Engineer: How does a binder grip a site where greasy tryptophan, valine and leucine side chains lie among acidic groups that prefer water? That is the problem posed by this SnoaL-like domain-containing protein.

The target sequence is: MDLITTAEVEAAATRLMTAFAATNTDDYFDCFAPDATFVFHSEPDRLTSRGEYRALWQGWLEDGWRVAGCASSKAHIQIAGPTAVFSHDVKTVIDVAGTKETLHERETIIFTRTESGSVLAVHEHLSPAPASPKENS

The starting minibinder is: NINSENLSAKEKREIEFEAFMKRHGADPDAFKKFLKEREAEDPEVKEFLRIYYGGDDVKVPLYYFFRLLRRLLRRFLKYIRKEEKNQ

The predicted pose of the binder on its target:
Amino acid sequence: MDLITTAEVEAAATRLMTAFAATNTDDYFDCFAPDATFVFHSEPDRLTSRGEYRALWQGWLEDGWRVAGCASSKAHIQIAGPTAVFSHDVKTVIDVAGTKETLHERETIIFTRTESGSVLAVHEHLSPAPASPKENS
Amino acid sequence: NINSENLSAKEKREIEFEAFMKRHGADPDAFKKFLKEREAEDPEVKEFLRIYYGGDDVKVPLYYFFRLLRRLLRRFLKYIRKEEKNQ
């Protein structure tokens, strides 16, 4: 089993972030393994599959939610054999039914090489970033 | 027309709640009654009621409010279906 490379993780992260920023459901969810799991600070329980998360996402879209902007910073990649830990700070502008909000979050995404050779996300953990006094001005 | 930029946090939540109920064809008064009956036993119901009735002092992102609201509405719709079957 070949090691996952930094370049492959960067490409996978870019594909995921691009699809997210565009609110492109099919492209975004194609970035995840079918059995991927998710821990979001806004959800009380772990999501146990890509399909479970896709259903929530579809509900958000029906409520008028979309991503209006997304910026990554402080990206860090740790390679562990066929698996990589990608972490970054993310500034997301969301639009909910015409009202925009800016979120500051920390995100960890676990990427792995699948049996088919594709690099997919198998886990995402999302947490709030610490409050910043300059964001309040 | 009231400019949304001039609305308070409380007014935004109230307007968005009513719009959400309308989009889902749900009775907002029946839903609120359902929630109040479960406040003592359901932490998410407590949290929603705290946010919705907490006025302008509550600083919660609107997306969090919508995610909580959607989860609770699913519980309400399930409850209504059970009550209809038991009649």
């Amino acid at each position: 089993m070949d090691l996952i490379t930094t370049a492959e993780v960067e490409a996978a992260a870019t594909r995921l972030m691009t699809a997210f920023a565009a609110t492109n459901t099919d492209d975004y969810f194609d970035c995840f393994a079918p059995d991927a799991t998710f821990v979001f600070h806004s959800e009380p329980d772990r999501l146990t599959s890509r399909g479970e998360y896709r259903a929530l996402w579809q509900g958000w879209l029906e409520d008028g939610w979309r991503v209006a902007g997304c910026a990554s910073s402080k990206a860090h990649i740790q390679i562990a054999g066929p698996t990589a830990v990608f972490s970054h700070d993310v500034k997301t502008v969301i639009d909910v039914a015409g009202t925009k909000e800016t979120l500051h979050e920390r995100e960890t995404i676990i990427f792995t090489r699948t049996e088919s050779g594709s690099v997919l996300a198998v886990h995402e953990h999302l947490s709030p970033a610490p409050a910043s006094p300059k964001e309040n001005s | 027309n009231i400019n949304s930029e001039n609305l308070s946090a409380k007014e935004k939540r109230e307007i968005e709640f009513e719009a959400f109920m309308k989009r889902h064809g749900a009775d907002p008064d029946a839903f609120k009654k359902f929630l109040k009956e479960r406040e003592a036993e359901d932490p998410e119901v407590k949290e929603f009621l705290r946010i919705y009735y907490g006025g302008d002092d509550v600083k919660v992102p609107l997306y969090y409010f919508f995610r909580l609201l959607r989860r609770l509405l699913r519980r309400f719709l399930k409850y209504i279906r059970k009550e209809e079957k038991n009649q």

Analyst: All structures and binding effects here are computed predictions, not measurements. Each trial is compared with the parent, meaning the best design so far.

Engineer: How does R13L+R67A compare with the parent in affinity?

Analyst: It is predicted to fall short. In the parent, binder Arg67 on helix 4 hydrogen-bonds to target Ser42 and rests against Trp60, while binder Arg13 on helix 1 has no lasting contact. The variant has no reliable pose. Shortening Arg67 is the likelier cause, though neither mutation is isolated.

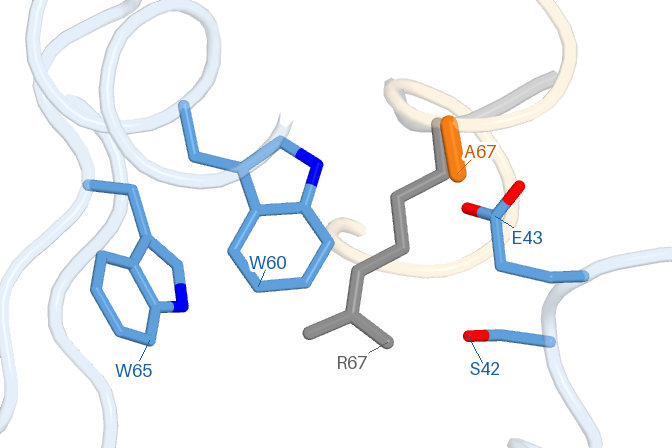
R67A laid onto the parent's pose, with the old side chain gray, the new one orange, and target Ser42, Glu43, Trp60 and Trp65 blue. In every panel, a dashed line is a polar contact in that particular model; a bond that most other predictions lack is treated as absent in the text.

Engineer: Which way does affinity move with E44Y+R67N?

Analyst: Downward, in the prediction. Binder Glu44 on helix 3 only grazes target Pro44, and the variant's placement is uncertain. Asparagine may be too short and polar to replace Arg67 against target Trp60, but the tyrosine could also contribute.

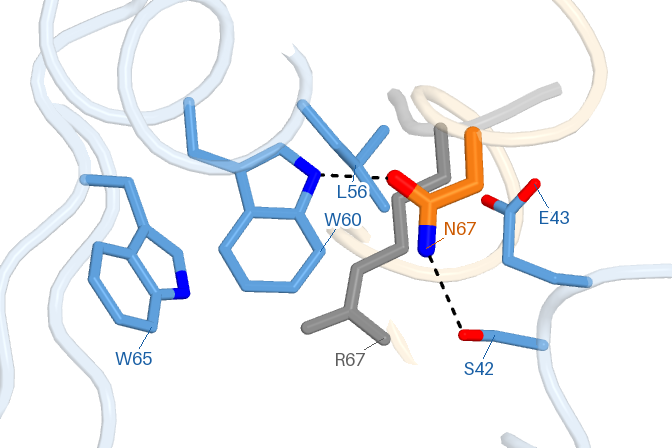
R67N beside target Ser42, Leu56 and Trp60.

Engineer: Is Y63F harmful or helpful to the complex?

Analyst: Roughly neutral, as modelled, so the parent stays. Without its hydroxyl, this helix 4 residue still touches target Ile94 and Leu103, keeps its backbone hydrogen bond to Glu101, and adds Trp60 and Trp65. Binder Arg70 loses its salt bridge to target Glu62, perhaps offsetting that packing.

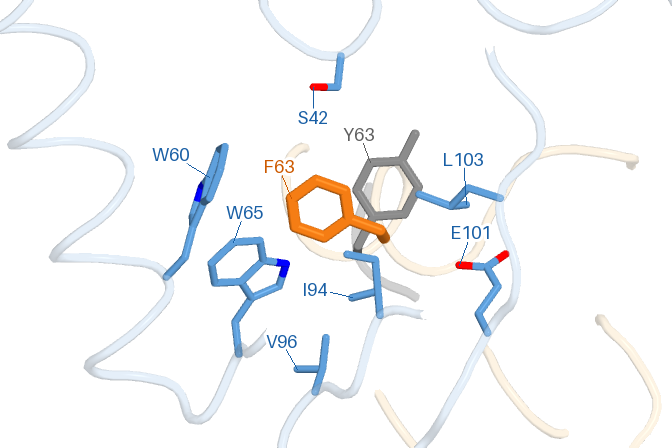
Y63F among target Trp60, Trp65, Ile94 and Leu103.

Engineer: How would you describe the impact of F20N+F66V on binding?

Analyst: Negative, by prediction. The parent sets Phe20 of helix 1 against target Asp63, and Phe66 of helix 4 against target Val96. With both rings gone, no dependable pose emerges, and either loss could be responsible.

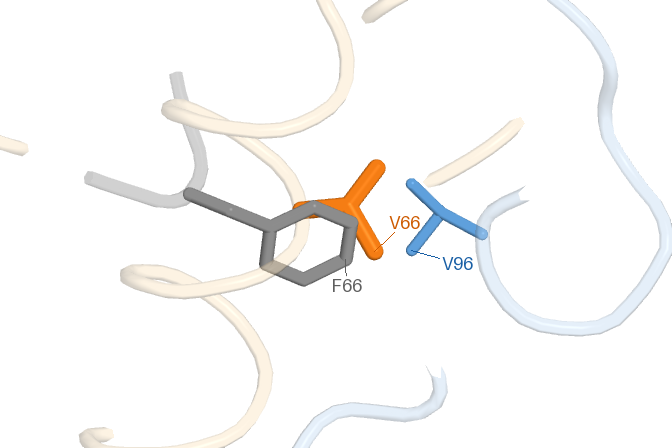
F66V beside target Val96.

Engineer: With E16I+Y63F, does the binder hold on any differently?

Analyst: Yes, it is predicted to hold on far better, and both mutations carry forward. On helix 1, Glu16 only brushes target Ala97, whereas Ile16 nestles against target Val96. Binder Lys12 and Ile15 now reach target Thr99, and binder Arg23 meets target Asp63. Phe63 again adds the target tryptophans. Since Y63F alone is neutral, the gain probably comes from giving a nonpolar patch a nonpolar partner at position 16.

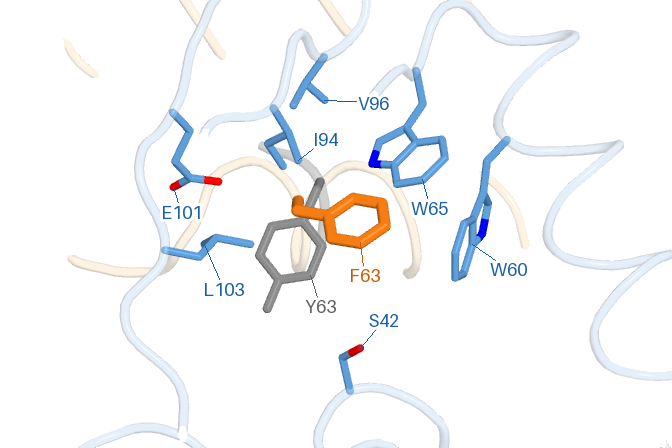
Y63F with target Trp60, Trp65, Val96 and Glu101.

Engineer: Does L62Y enhance affinity over the parent?

Analyst: No, predicted affinity is diminished. On helix 4, tyrosine keeps leucine's backbone hydrogen bond to target Glu101 and adds contact with Thr99. Binder Ile15 loses that same threonine, so the larger ring may compete with helix 1.

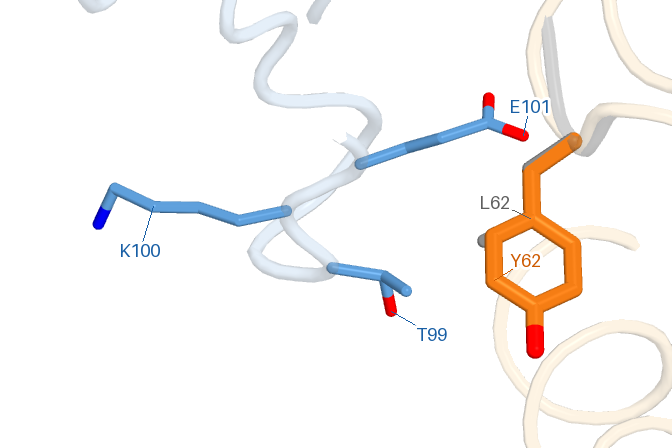
L62Y beside target Thr99, Lys100 and Glu101.

Engineer: How does F66I measure up against the parent?

Analyst: Its computed affinity falls far short. The parent's Phe66 now lies among target Trp60, Asp63, Trp65 and Val96, while the isoleucine variant cannot be placed reliably. A smaller, branched side chain probably cannot span that surface.

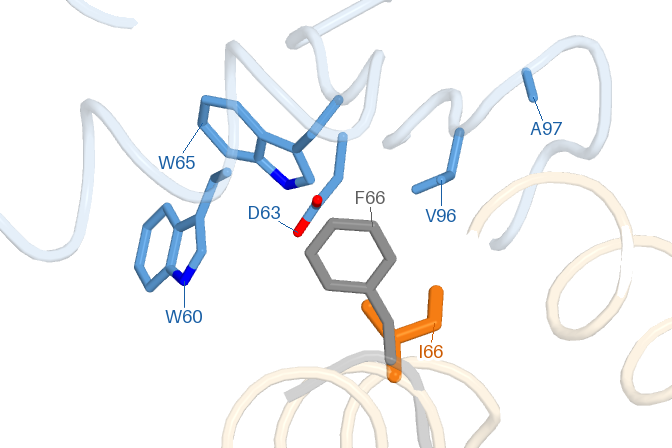
F66I among target Trp60, Asp63, Trp65 and Val96.

Engineer: Where does affinity go with I15L?

Analyst: It is expected to stay put, and Ile15 remains. Both isomers lean from helix 1 onto target Thr99, suggesting that branching matters little here.

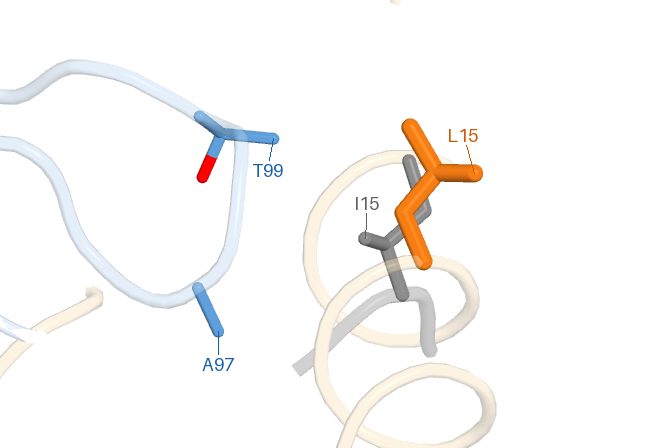
I15L near target Ala97 and Thr99.

Engineer: Does F66K+R67M help or harm the complex?

Analyst: It does great harm to predicted binding. It replaces both the ring between the target tryptophans and the arginine bonded to target Ser42, leaving no trustworthy pose. Burying lysine's charge would plausibly be costly, though the two effects cannot be separated.

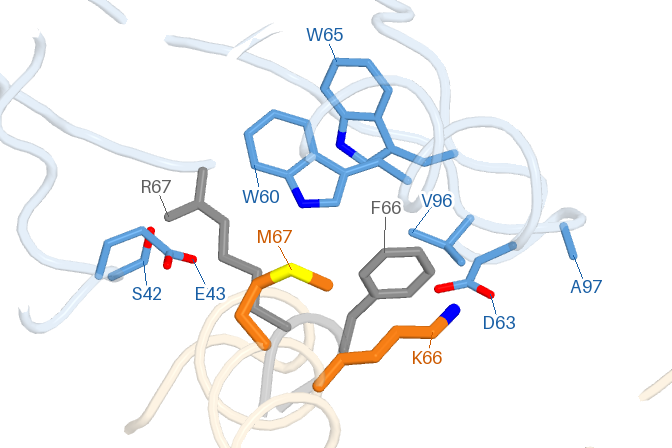
F66K+R67M with target Ser42, Trp60, Trp65 and Val96.

Engineer: What impact does R70E have on binding?

Analyst: A negative one, as computed. Binder Arg70 on helix 4 lies against target Gly59 and forms a salt bridge with Asp63. Glutamate hardly reaches that aspartate, and like charges may repel. Binder Arg67 also loses its hydrogen bond to target Ser42.

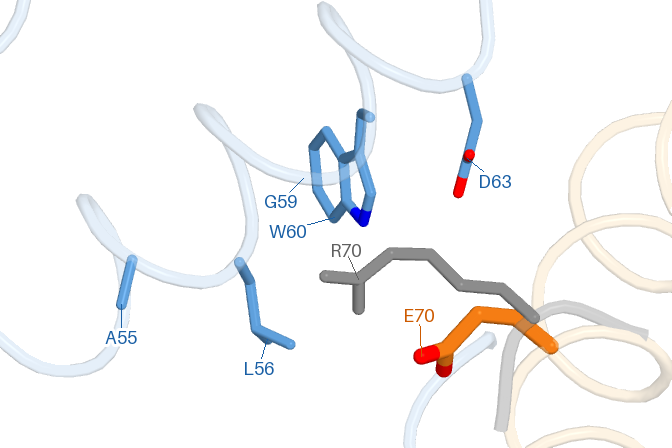
R70E beside target Gly59, Trp60 and Asp63.

Engineer: If we swap in F63V, does the grip change?

Analyst: Yes, the modelled grip improves, making this the parent. Valine gives up the ring's contacts with target Trp60 and Trp65 but retains Ile94, Leu103 and the backbone bond to Glu101. The contacts alone don't explain the gain.

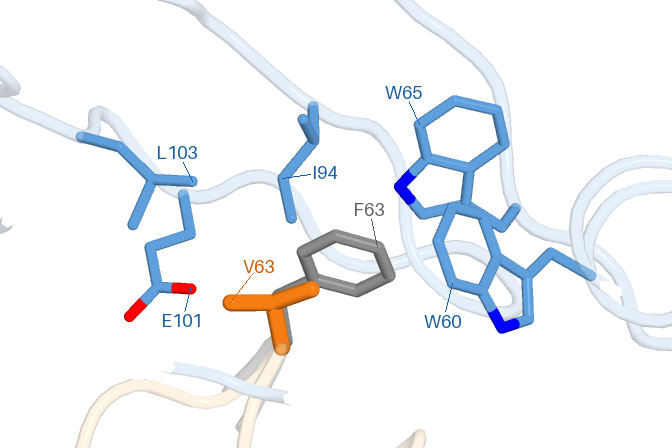
F63V among target Trp60, Trp65, Ile94 and Leu103.

Engineer: Is affinity enhanced by E44M?

Analyst: No, it is predicted to drop. Either side chain merely skims target Pro44. Elsewhere, binder Arg70 loses a hydrogen bond to the backbone of target Gly59, but the cause of the drop is unclear.

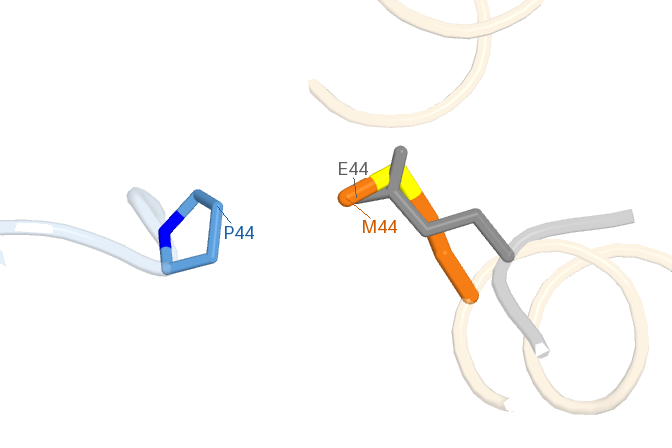
E44M near target Pro44.

Engineer: How does F66V alone compare with the parent?

Analyst: It falls far below in predicted affinity. No convincing pose remains once valine replaces the ring that touches target Trp60, Asp63, Trp65 and Val96. As with isoleucine, being nonpolar seems insufficient.

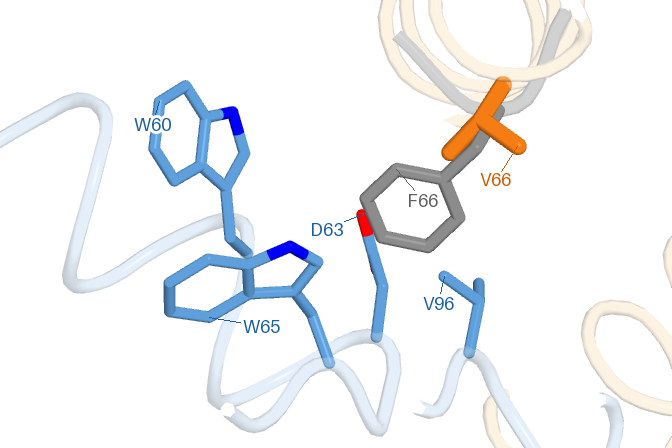
F66V among target Trp60, Asp63, Trp65 and Val96.

Engineer: In which direction does R23K+R67L move affinity?

Analyst: Essentially nowhere, as modelled, so neither is kept. On helix 1, Lys23 preserves arginine's hydrogen bond to the backbone of target Glu62, with less packing. Binder Leu67 loses target Ser42 but still covers Trp60. That covering may matter more than the hydrogen bond, which would fit the poorer alanine and asparagine variants.

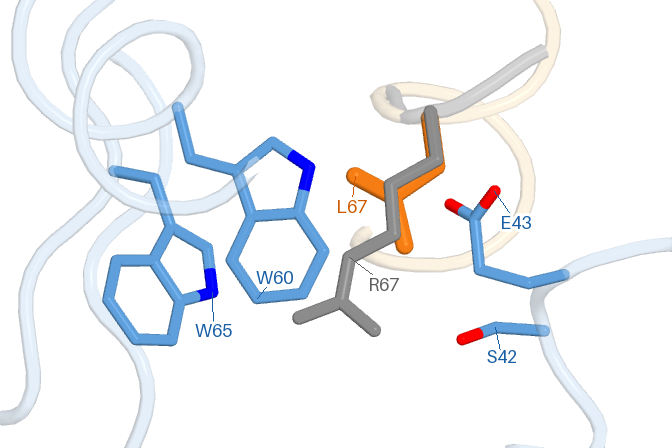
R67L beside target Ser42 and Trp60.

Engineer: Is R70M helpful or harmful?

Analyst: Very harmful, by prediction. Methionine can reproduce neither arginine's salt bridge to target Asp63 nor its hydrogen bond to Gly59, and the pose becomes uncertain. Together with R70E, this suggests a need for arginine's positive, hydrogen-bonding tip.

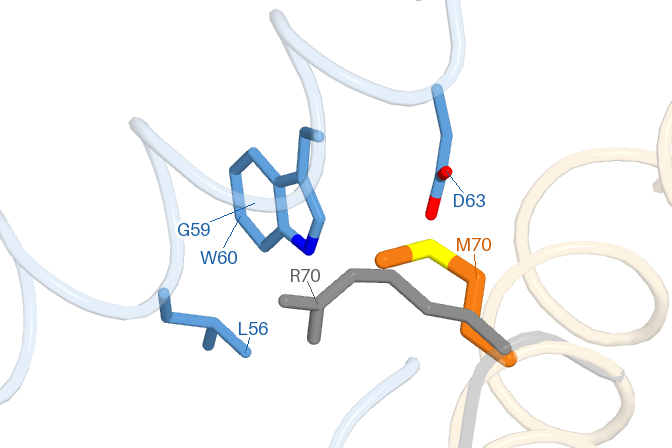
R70M beside target Gly59, Trp60 and Asp63.

Engineer: How would you describe the effect of I15H?

Analyst: Negligible for computed binding, so the parent stands. Histidine trades isoleucine's contact with target Thr99 for a hydrogen bond to the Ala97 backbone. Binder Arg70 loses its bond to target Gly59 here too, so that bond alone seems dispensable.

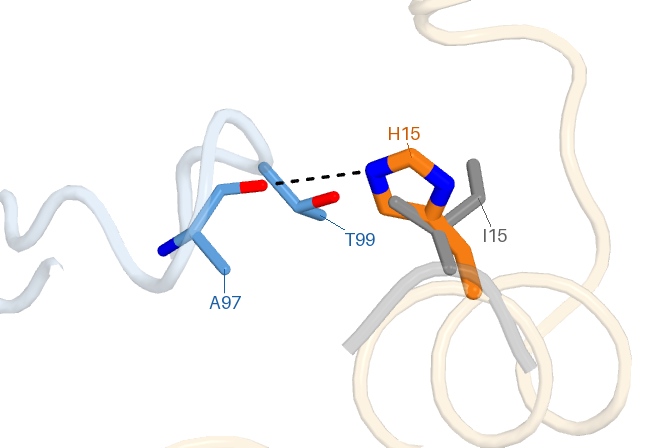
I15H near target Ala97 and Thr99.

Engineer: Does F20L alter the binder's hold?

Analyst: Yes, it is expected to hold on better, and it becomes the parent. Leucine only grazes target Asp63, where phenylalanine presses against it, and binder Arg70 gains contact with target Trp60. The smaller residue may let that arginine settle.

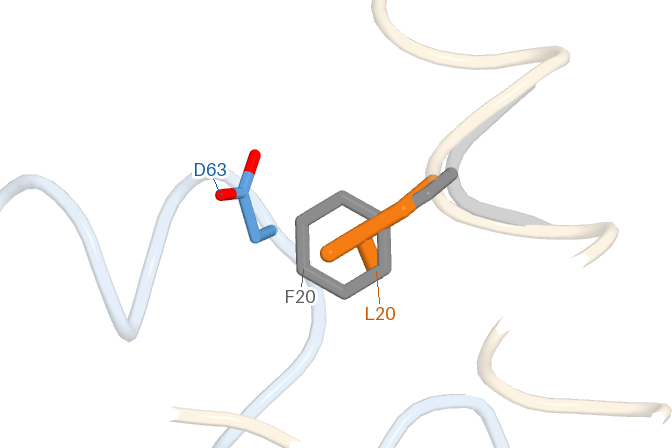
F20L beside target Asp63.

Engineer: Does F66L show enhanced affinity?

Analyst: No, predicted affinity is greatly diminished. Leucine retains target Trp65 and Val96 but misses Trp60 and Asp63, and binder Arg70 loses its packing against those two as well. The ring apparently supports its neighbor besides filling the site.

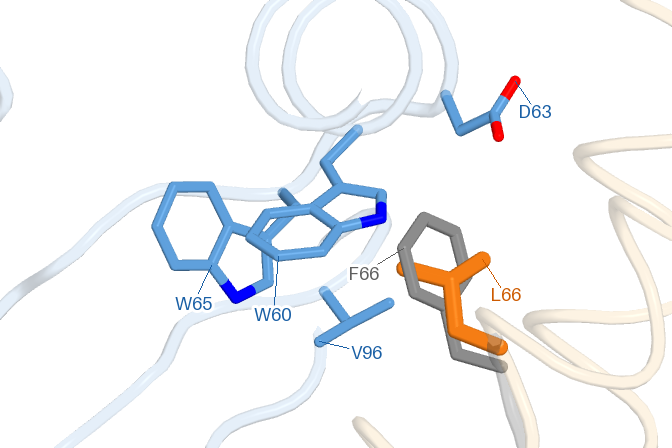
F66L among target Trp60, Asp63, Trp65 and Val96.

Engineer: Which design ranks best overall?

Analyst: The one carrying E16I+F20L+Y63V, predicted to bind far better than the start.

Its sequence is: NINSENLSAKEKREIIFEALMKRHGADPDAFKKFLKEREAEDPEVKEFLRIYYGGDDVKVPLVYFFRLLRRLLRRFLKYIRKEEKNQ

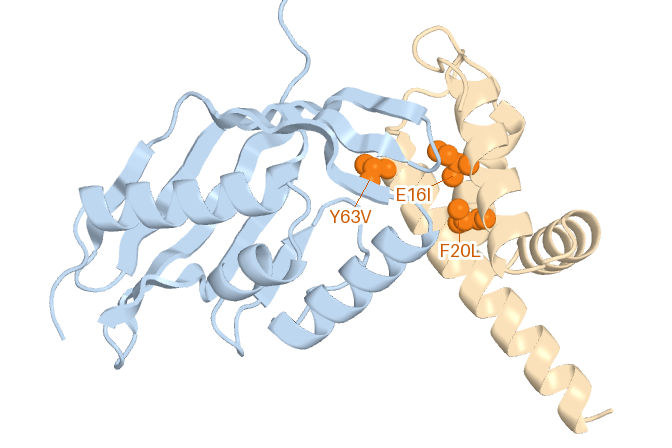
The final complex, with the target pale blue, the binder pale orange, and side chains that differ from the start as orange spheres.

Engineer: So what does this target want from a binder?

Analyst: The predictions favor a helix 4 that sets the aromatic ring of Phe66 against target Trp60, Trp65 and Val96, and the positive charge of Arg70 beside target Asp63. Binder position 67 seems to need enough bulk to cover target Trp60. Binder Leu62 and Val63 make backbone hydrogen bonds to target Glu101, and both outrank the aromatic alternatives tried. Binder His24 bonds to target Asp63 and binder Arg71 pairs with target Glu43, though neither is varied.

On helix 1, the predictions favor nonpolar Ile16 against target Val96 and leucine over phenylalanine at position 20, while position 15 is tolerant. They disfavor tyrosine at binder position 62, methionine at 44 and an acid at 70, and above all they disfavor methionine at 70 or losing the ring at 66.